# Nanobody substitutions against a Bacteroidota phosphoesterase

A phenylalanine on a strand is the landmark of this site on the target, a phosphoesterase from Bacteroidota. Around it lie a proline-containing loop and helices bearing lysine, leucine and tyrosine.

Target sequence: MQIGILSDTHGFLPEDVYNFFKNCDEIWHAGDIGDIKIITNLNKIANTIAVYGNIDNNSIRLKLPDEIFFERNNLKIYLKHTIGYPNKYQNNALSKLIKYKPDIVVTGHSHILQIIYDKKYKWLFINPGAAGIYGPHNKITLVKLTLENAKIINAKIFEKEKTI

Starting nanobody: QVQLQESGGGLVQAGGSLRLSCAASGSLSGANSVGWYRQAPGKQRELVAHSFGGGFIDYADSVKGRFTISRDNAKNTVYLQMNSLKPEDTAVYYCNAYRASADFPGERYWGQGTQVTVSS

A model of the two together, with the target as the first chain:
Amino acid sequence: MQIGILSDTHGFLPEDVYNFFKNCDEIWHAGDIGDIKIITNLNKIANTIAVYGNIDNNSIRLKLPDEIFFERNNLKIYLKHTIGYPNKYQNNALSKLIKYKPDIVVTGHSHILQIIYDKKYKWLFINPGAAGIYGPHNKITLVKLTLENAKIINAKIFEKEKTI
Amino acid sequence: QVQLQESGGGLVQAGGSLRLSCAASGSLSGANSVGWYRQAPGKQRELVAHSFGGGFIDYADSVKGRFTISRDNAKNTVYLQMNSLKPEDTAVYYCNAYRASADFPGERYWGQGTQVTVSS
Repeated sequence: MQIGILSDTHGFLPEDVYNFFKNCDEIWHAGDIGDIKIITNLNKIANTIAVYGNIDNNSIRLKLPDEIFFERNNLKIYLKHTIGYPNKYQNNALSKLIKYKPDIVVTGHSHILQIIYDKKYKWLFINPGAAGIYGPHNKITLVKLTLENAKIINAKIFEKEKTI
Repeated sequence: QVQLQESGGGLVQAGGSLRLSCAASGSLSGANSVGWYRQAPGKQRELVAHSFGGGFIDYADSVKGRFTISRDNAKNTVYLQMNSLKPEDTAVYYCNAYRASADFPGERYWGQGTQVTVSS
């Protein structure tokens, strides 16, 4: 199965998602959505699972959870906007992660693209970077993950210079 | 569309117990998570407990060891057993569920809430 992964749209959805995610079975949004219409538009491409982030208003927070534990293709996934990063996880998040033992951890917040296998805890850490134009990042990024037979097959990256 | 209805709230003395129930009109087996939140007057709605797929359960620190969430998918019902109740547990308690389906955008559903009042 193919999965589109993005975060930190901050009210802007780049047109590139329609081509890069067009054959995805599912989309995961790691928060700081900015406008609920972004989720509506992503759902036109594929079923979208989303969490809210720190900039999301009360209307979005009533519609979306802050974190999700779920399974796909016999792999365990944890999705939350803010957890830190390898060797610097937040204590509250780390205690949940150690107990749950996910195969894949997806986060956002930093606007920094990271795809790192965490050897200490044996999970794939993904921050897809920022898909939107608001913030300190220089590039718009998207990730496409391929899962098959209870395995992570590959992760493809879309990058484009952020032009205002 | 899933409709949620809470019951089991009421007035109880400190140190007492209550069991809340949340009946769903649709299947909870398709839900990604089910949970309980609470809201005191003038305060934000806060997490009490989540039950996720795969049997993972999470509690707020303020209720850990005192409250127990459970669910019965055959009965489409979520429970919250509340023991050793304190005056600061006084709030409206809301059941919720999150589900995403192939036909609809993922949304959280909320019940109407049930009042819990803990007297000193």

All structures and substitution effects here come from computational prediction, not measurement. Residues are numbered sequentially along each chain, not by an antibody scheme. Each design modifies the running best, initially the starting nanobody.

## 1. F52Y

The binder's Phe52, in CDR2, rests against target Glu67 and Phe69. Bottom line on F52Y: predicted binding is essentially unaffected. Tyrosine keeps both contacts and hydrogen-bonds to Glu67, but binder Arg108 loses some packing, which may offset the gain. Phe52 stays.

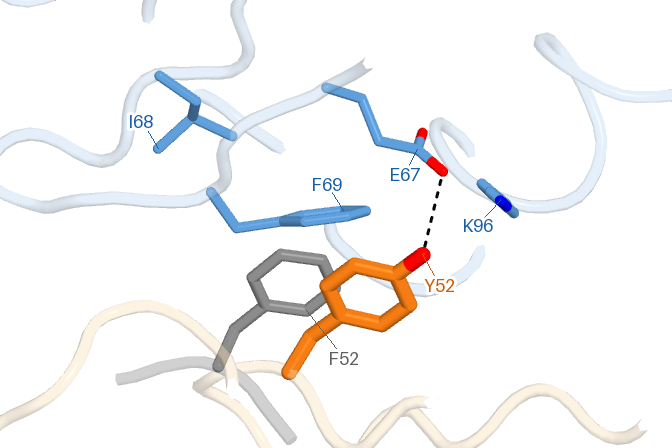
F52Y, with the old side chain in gray, the new one in orange, and target Glu67, Ile68, Phe69 and Lys96 in blue. These views use one predicted model apiece and draw its polar contacts as dashes; the text follows the consensus of the predictions, so the two can differ.

## 2. F56W+R108Y

Phe56 in CDR2 touches target Phe69, Lys99 and Tyr100. Arg108 in CDR3 lies along target Leu62 to Pro65 and hydrogen-bonds to the backbone of Arg61, Lys63 and Leu64. Swapped into the running best, F56W+R108Y hardly alters predicted binding.

Trp56 reaches only Lys99, Tyr108 keeps the packing without the hydrogen bonds, and binder Tyr98 gains a bond to the target's Ala50 backbone. Gains and losses may balance, and neither substitution is kept.

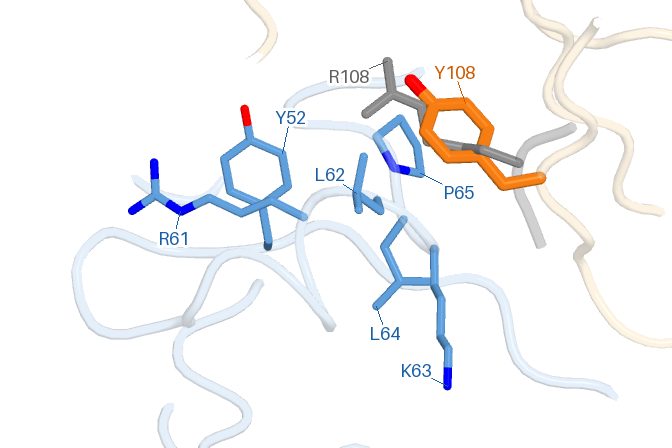
R108Y beside target Tyr52 and Arg61 through Pro65.

## 3. P105T

Pro105 in CDR3 only grazes target Asn43. Against the running best, P105T is predicted to give a poorer binder. The nanobody can no longer be placed reliably on the target. With so little direct contact, proline's value may lie in shaping the loop.

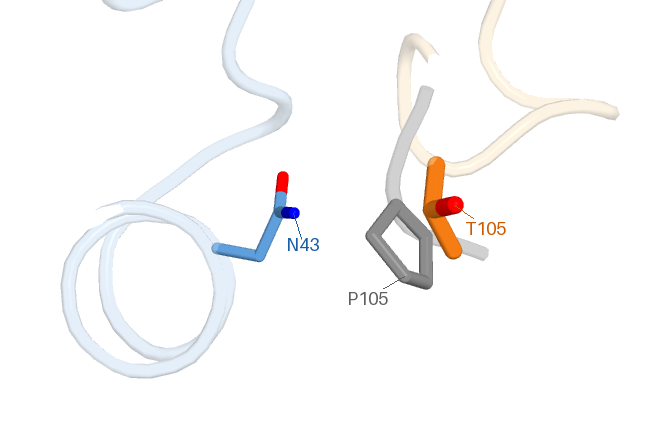
P105T near target Asn43.

## 4. Y98V+S101A

In CDR3, Tyr98 lies against target Pro65 and Ile68, while Ser101 brushes Asn47. For Y98V+S101A, the computed call is weaker binding than the running best. No dependable bound arrangement emerges. Valine may be too short to replace the ring, but this design cannot separate the two substitutions.

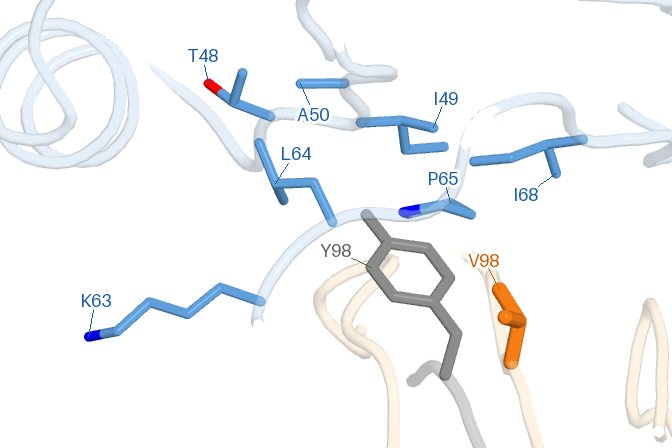
Y98V with target residues including Ile49, Pro65 and Ile68.

## 5. D103W

Asp103 in CDR3 has no consistent partner on the target. Bottom line on D103W: poorer predicted binding. The binder's placement becomes uncertain, and contacts do not explain why. A bulky aromatic replacing a small charged residue might disturb the loop.

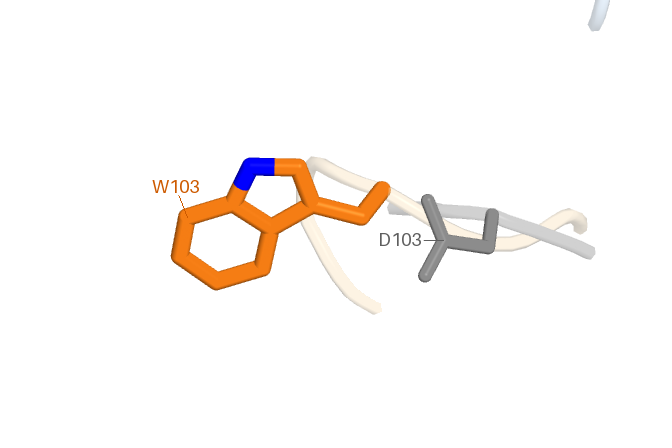
D103W, with no target residue near enough to draw.

## 6. Y98I

This design changes only binder Tyr98, the CDR3 ring against target Pro65 and Ile68. Introduced into the running best, Y98I impairs modelled binding. No reliable complex results. Hydrophobicity alone seems insufficient here, perhaps because branched isoleucine lacks tyrosine's reach and flat face.

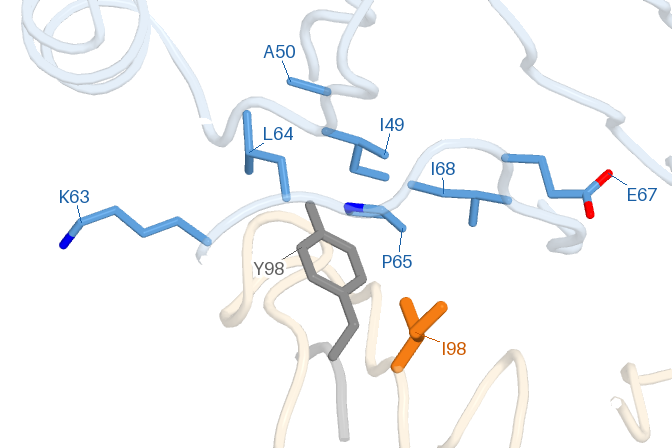
Y98I with target residues including Ala50, Pro65 and Ile68.

## 7. A102P

Ala102 in CDR3 makes glancing contact with target Asn47. Against the running best, A102P is predicted to make a better binder.

Pro102 meets target Arg72, and its backbone hydrogen-bonds to Asn47. Binder Pro105 also settles against Asn47, while framework Arg45 gains the contact with target Leu62 that binder Arg108 loses. Proline restricts backbone rotation and may hold CDR3 in a suitable shape. A102P is carried forward.

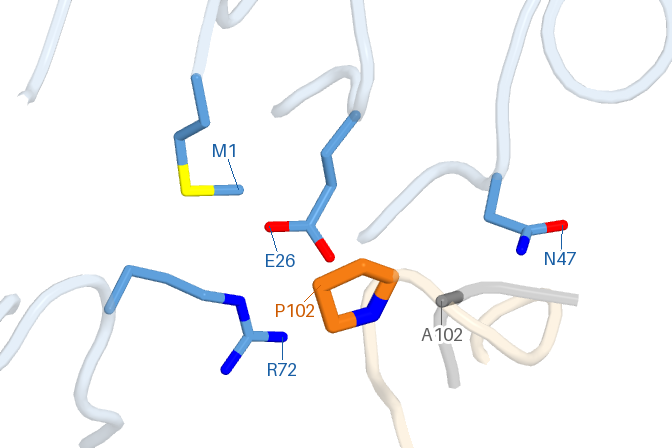
A102P, with the old binder overlaid on the new pose, near target Glu26, Asn47 and Arg72.

## 8. S101R

Ser101 in CDR3 now skims target Glu26, Asn47 and Arg72. The prediction for S101R is weakened binding relative to the running best. Its contacts cannot be assigned with confidence. Arginine could in principle pair with Glu26, but crowding or repulsion from Arg72 may dominate.

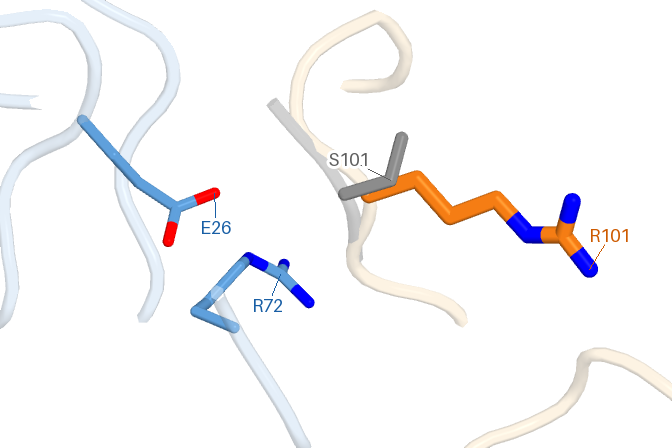
S101R near target Glu26 and Arg72.

## 9. G106P

Gly106 in CDR3 shares a backbone-to-backbone hydrogen bond with target Thr48. Bottom line on G106P: binding is expected to be poorer. The complex is left ill defined. Proline lacks a backbone NH and cannot adopt many of glycine's conformations, so it may distort this stretch.

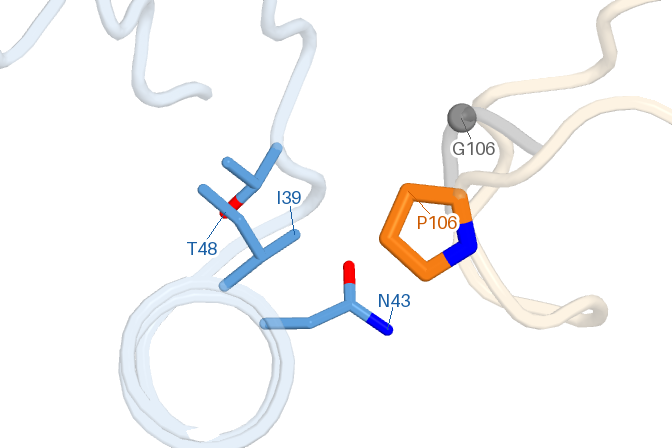
G106P near target Ile39, Asn43 and Thr48.

## 10. P105M

Pro105 in CDR3 now sits against target Asn43 and Asn47. Swapped into the running best, P105M lowers predicted binding. As with threonine, no trustworthy placement is found. That both a small polar and a long nonpolar replacement fall short suggests that the proline ring itself matters.

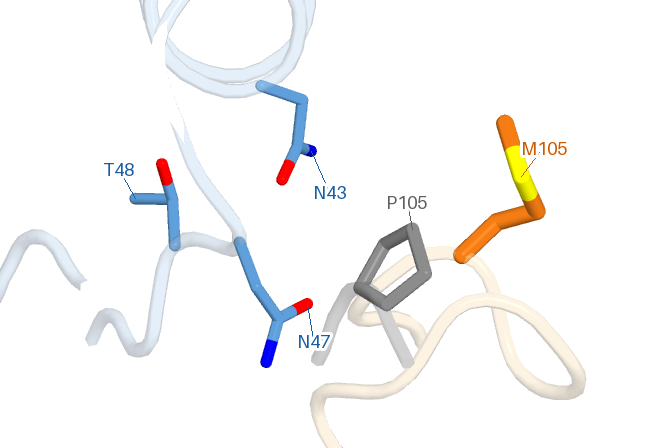
P105M near target Asn43, Asn47 and Thr48.

## 11. G54T

Gly54 in CDR2 makes no lasting contact with the target. Compared with the running best, G54T is predicted to yield a better binder. Thr54 reaches target Phe69 and Tyr100, probably covering aromatic surface that glycine leaves open. G54T joins A102P in the running best.

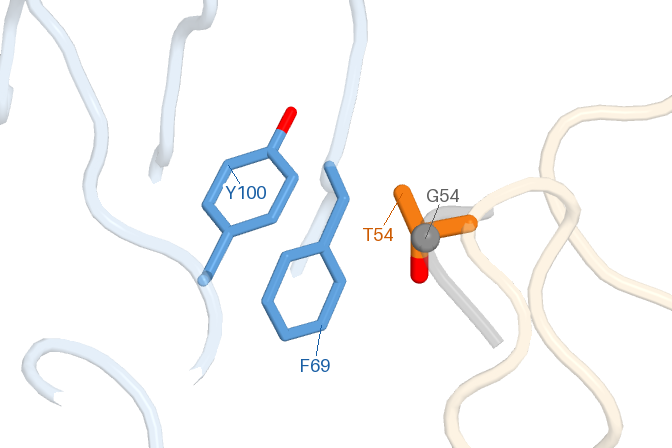
G54T beside target Phe69 and Tyr100.

## 12. G106Q

Binder Gly106 still bonds to the backbone of target Thr48. For G106Q, the computed call is roughly unchanged binding.

Gln106 lies along target Asn47, Thr48 and Ile49, and a hydrogen bond to Asn47 replaces the one to Thr48. Other CDR3 hydrogen bonds rearrange. The Thr48 bond thus seems replaceable, pointing to backbone restriction as proline's likelier problem here. The running best stays as it is.

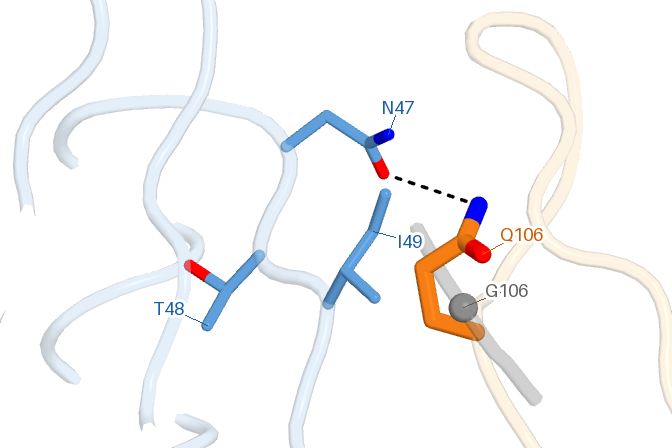
G106Q beside target Asn47, Thr48 and Ile49.

## 13. A100V

Ala100 in CDR3 touches target Ile49. Bottom line on A100V: poorer modelled binding. Valine keeps that contact, but binder Gly106 loses its bond to target Thr48, and binder Asn32 loses its packing against target Ile68. The extra bulk may push neighbouring parts of the binder out of position.

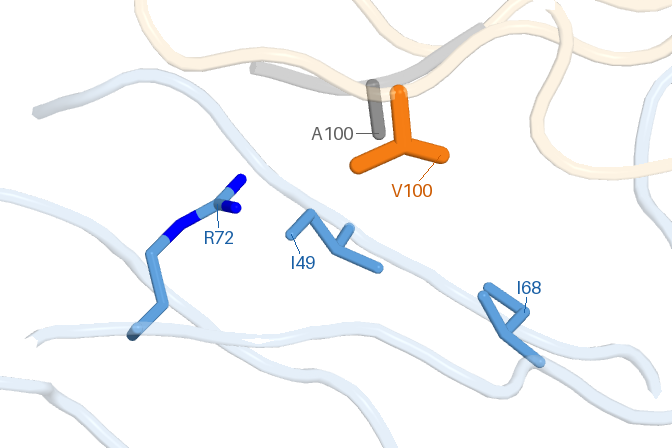
A100V among target Ile49, Ile68 and Arg72.

## 14. Y98S+D103E

In CDR3, Tyr98 covers target Pro65 and Ile68, while Asp103 just reaches Asn47. Placed in the running best, Y98S+D103E severely impairs predicted binding. No credible bound position remains. Losing the ring is a plausible cause, given Y98I, although Glu103 may contribute.

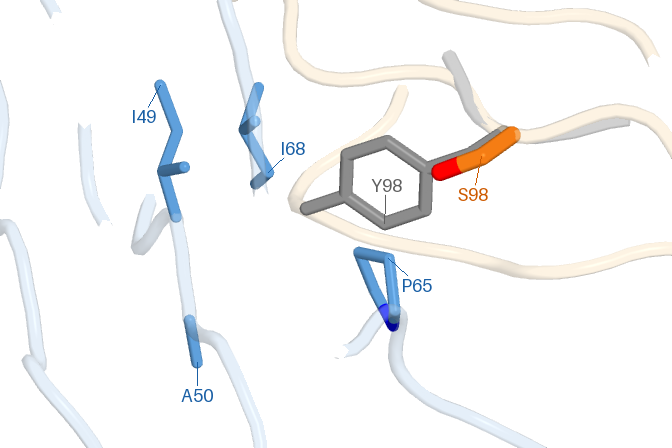
Y98S near target Ile49, Ala50, Pro65 and Ile68.

## 15. A31I

Ala31 in CDR1 has no regular contact with the target. Against the running best, A31I is predicted to leave binding about the same. Some contacts shift elsewhere, but isoleucine finds no partner either, so its extra surface probably goes unused. Ala31 stays.

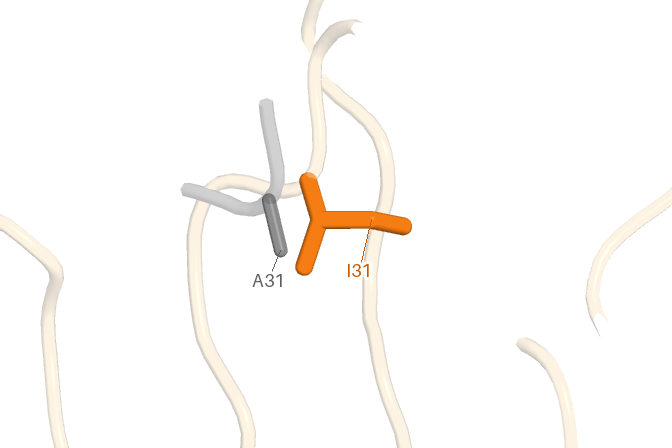
A31I, with no target residue within drawing range.

## 16. F56L+G106Q

Phe56 in CDR2 contacts target Phe69, Lys99 and Tyr100, and Gly106 in CDR3 bonds to target Thr48. The prediction for F56L+G106Q is improved binding relative to the running best.

Leu56 keeps Phe69 and Lys99 and trades Tyr100 for Lys96, while Gln106 spreads over target Asn47 to Ile49. Binder Ala100 shifts from target Ile49 to Phe70 and bonds through its backbone to Arg72, and binder Pro102 loses its bond to Asn47.

Since G106Q alone is about neutral, leucine appears to make the difference, perhaps by fitting the lysines' aliphatic stems, though it may need Gln106 to do so. Both substitutions are kept.

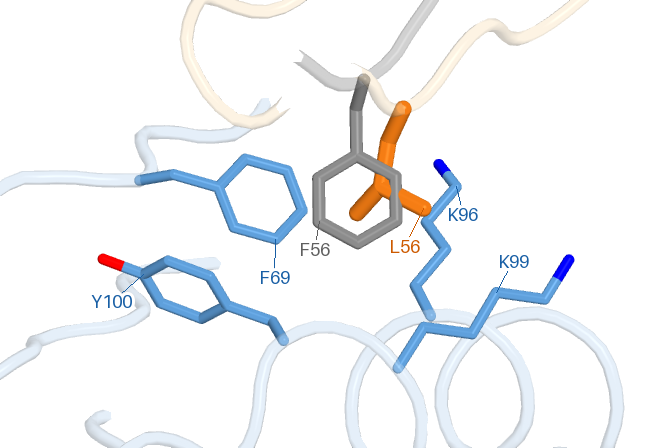
F56L beside target Phe69, Lys96, Lys99 and Tyr100.

## The resulting nanobody

The overall best is design 16, carrying G54T+F56L+A102P+G106Q. Its predicted binding is far better than that of the start, with moderate confidence in the modelled interface.

Final sequence: QVQLQESGGGLVQAGGSLRLSCAASGSLSGANSVGWYRQAPGKQRELVAHSFGTGLIDYADSVKGRFTISRDNAKNTVYLQMNSLKPEDTAVYYCNAYRASPDFPQERYWGQGTQVTVSS

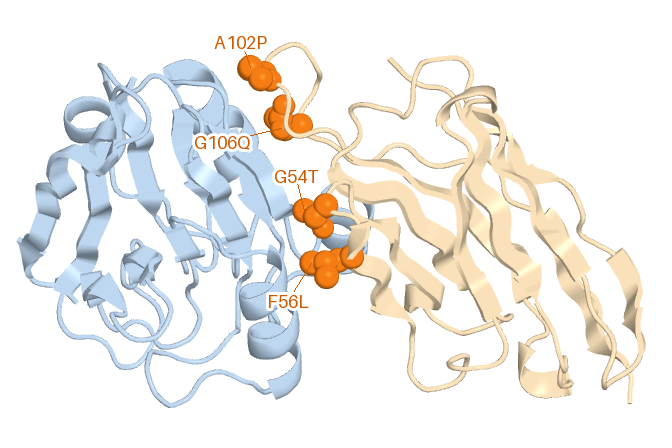
The whole final complex, with the target in pale blue, the binder in pale orange, and side chains that differ from the start as orange spheres.

## What this target wants

The predictions favor a binder whose CDR2 covers target Phe69, with an aromatic ring at 52, threonine at 54 and leucine at 56, the last tested only alongside Gln106. Nearby, binder Asp58 forms a salt bridge with target Lys96, though it also sits near the like charge of Glu67.

In CDR3, they favor tyrosine at 98 against target Pro65 and Ile68, small side chains at 100 and 101, and prolines at 102 and 105. Position 106 accepts glycine or glutamine. Binder Arg108 follows the target from Arg61 to Pro65, and framework Arg45 and Trp110, neither of them varied, cover target Leu62.

The changes to avoid, by these predictions, are smaller nonaromatic residues at 98, added bulk at 100, 101 or 103, replacement of Pro105, and proline at 106.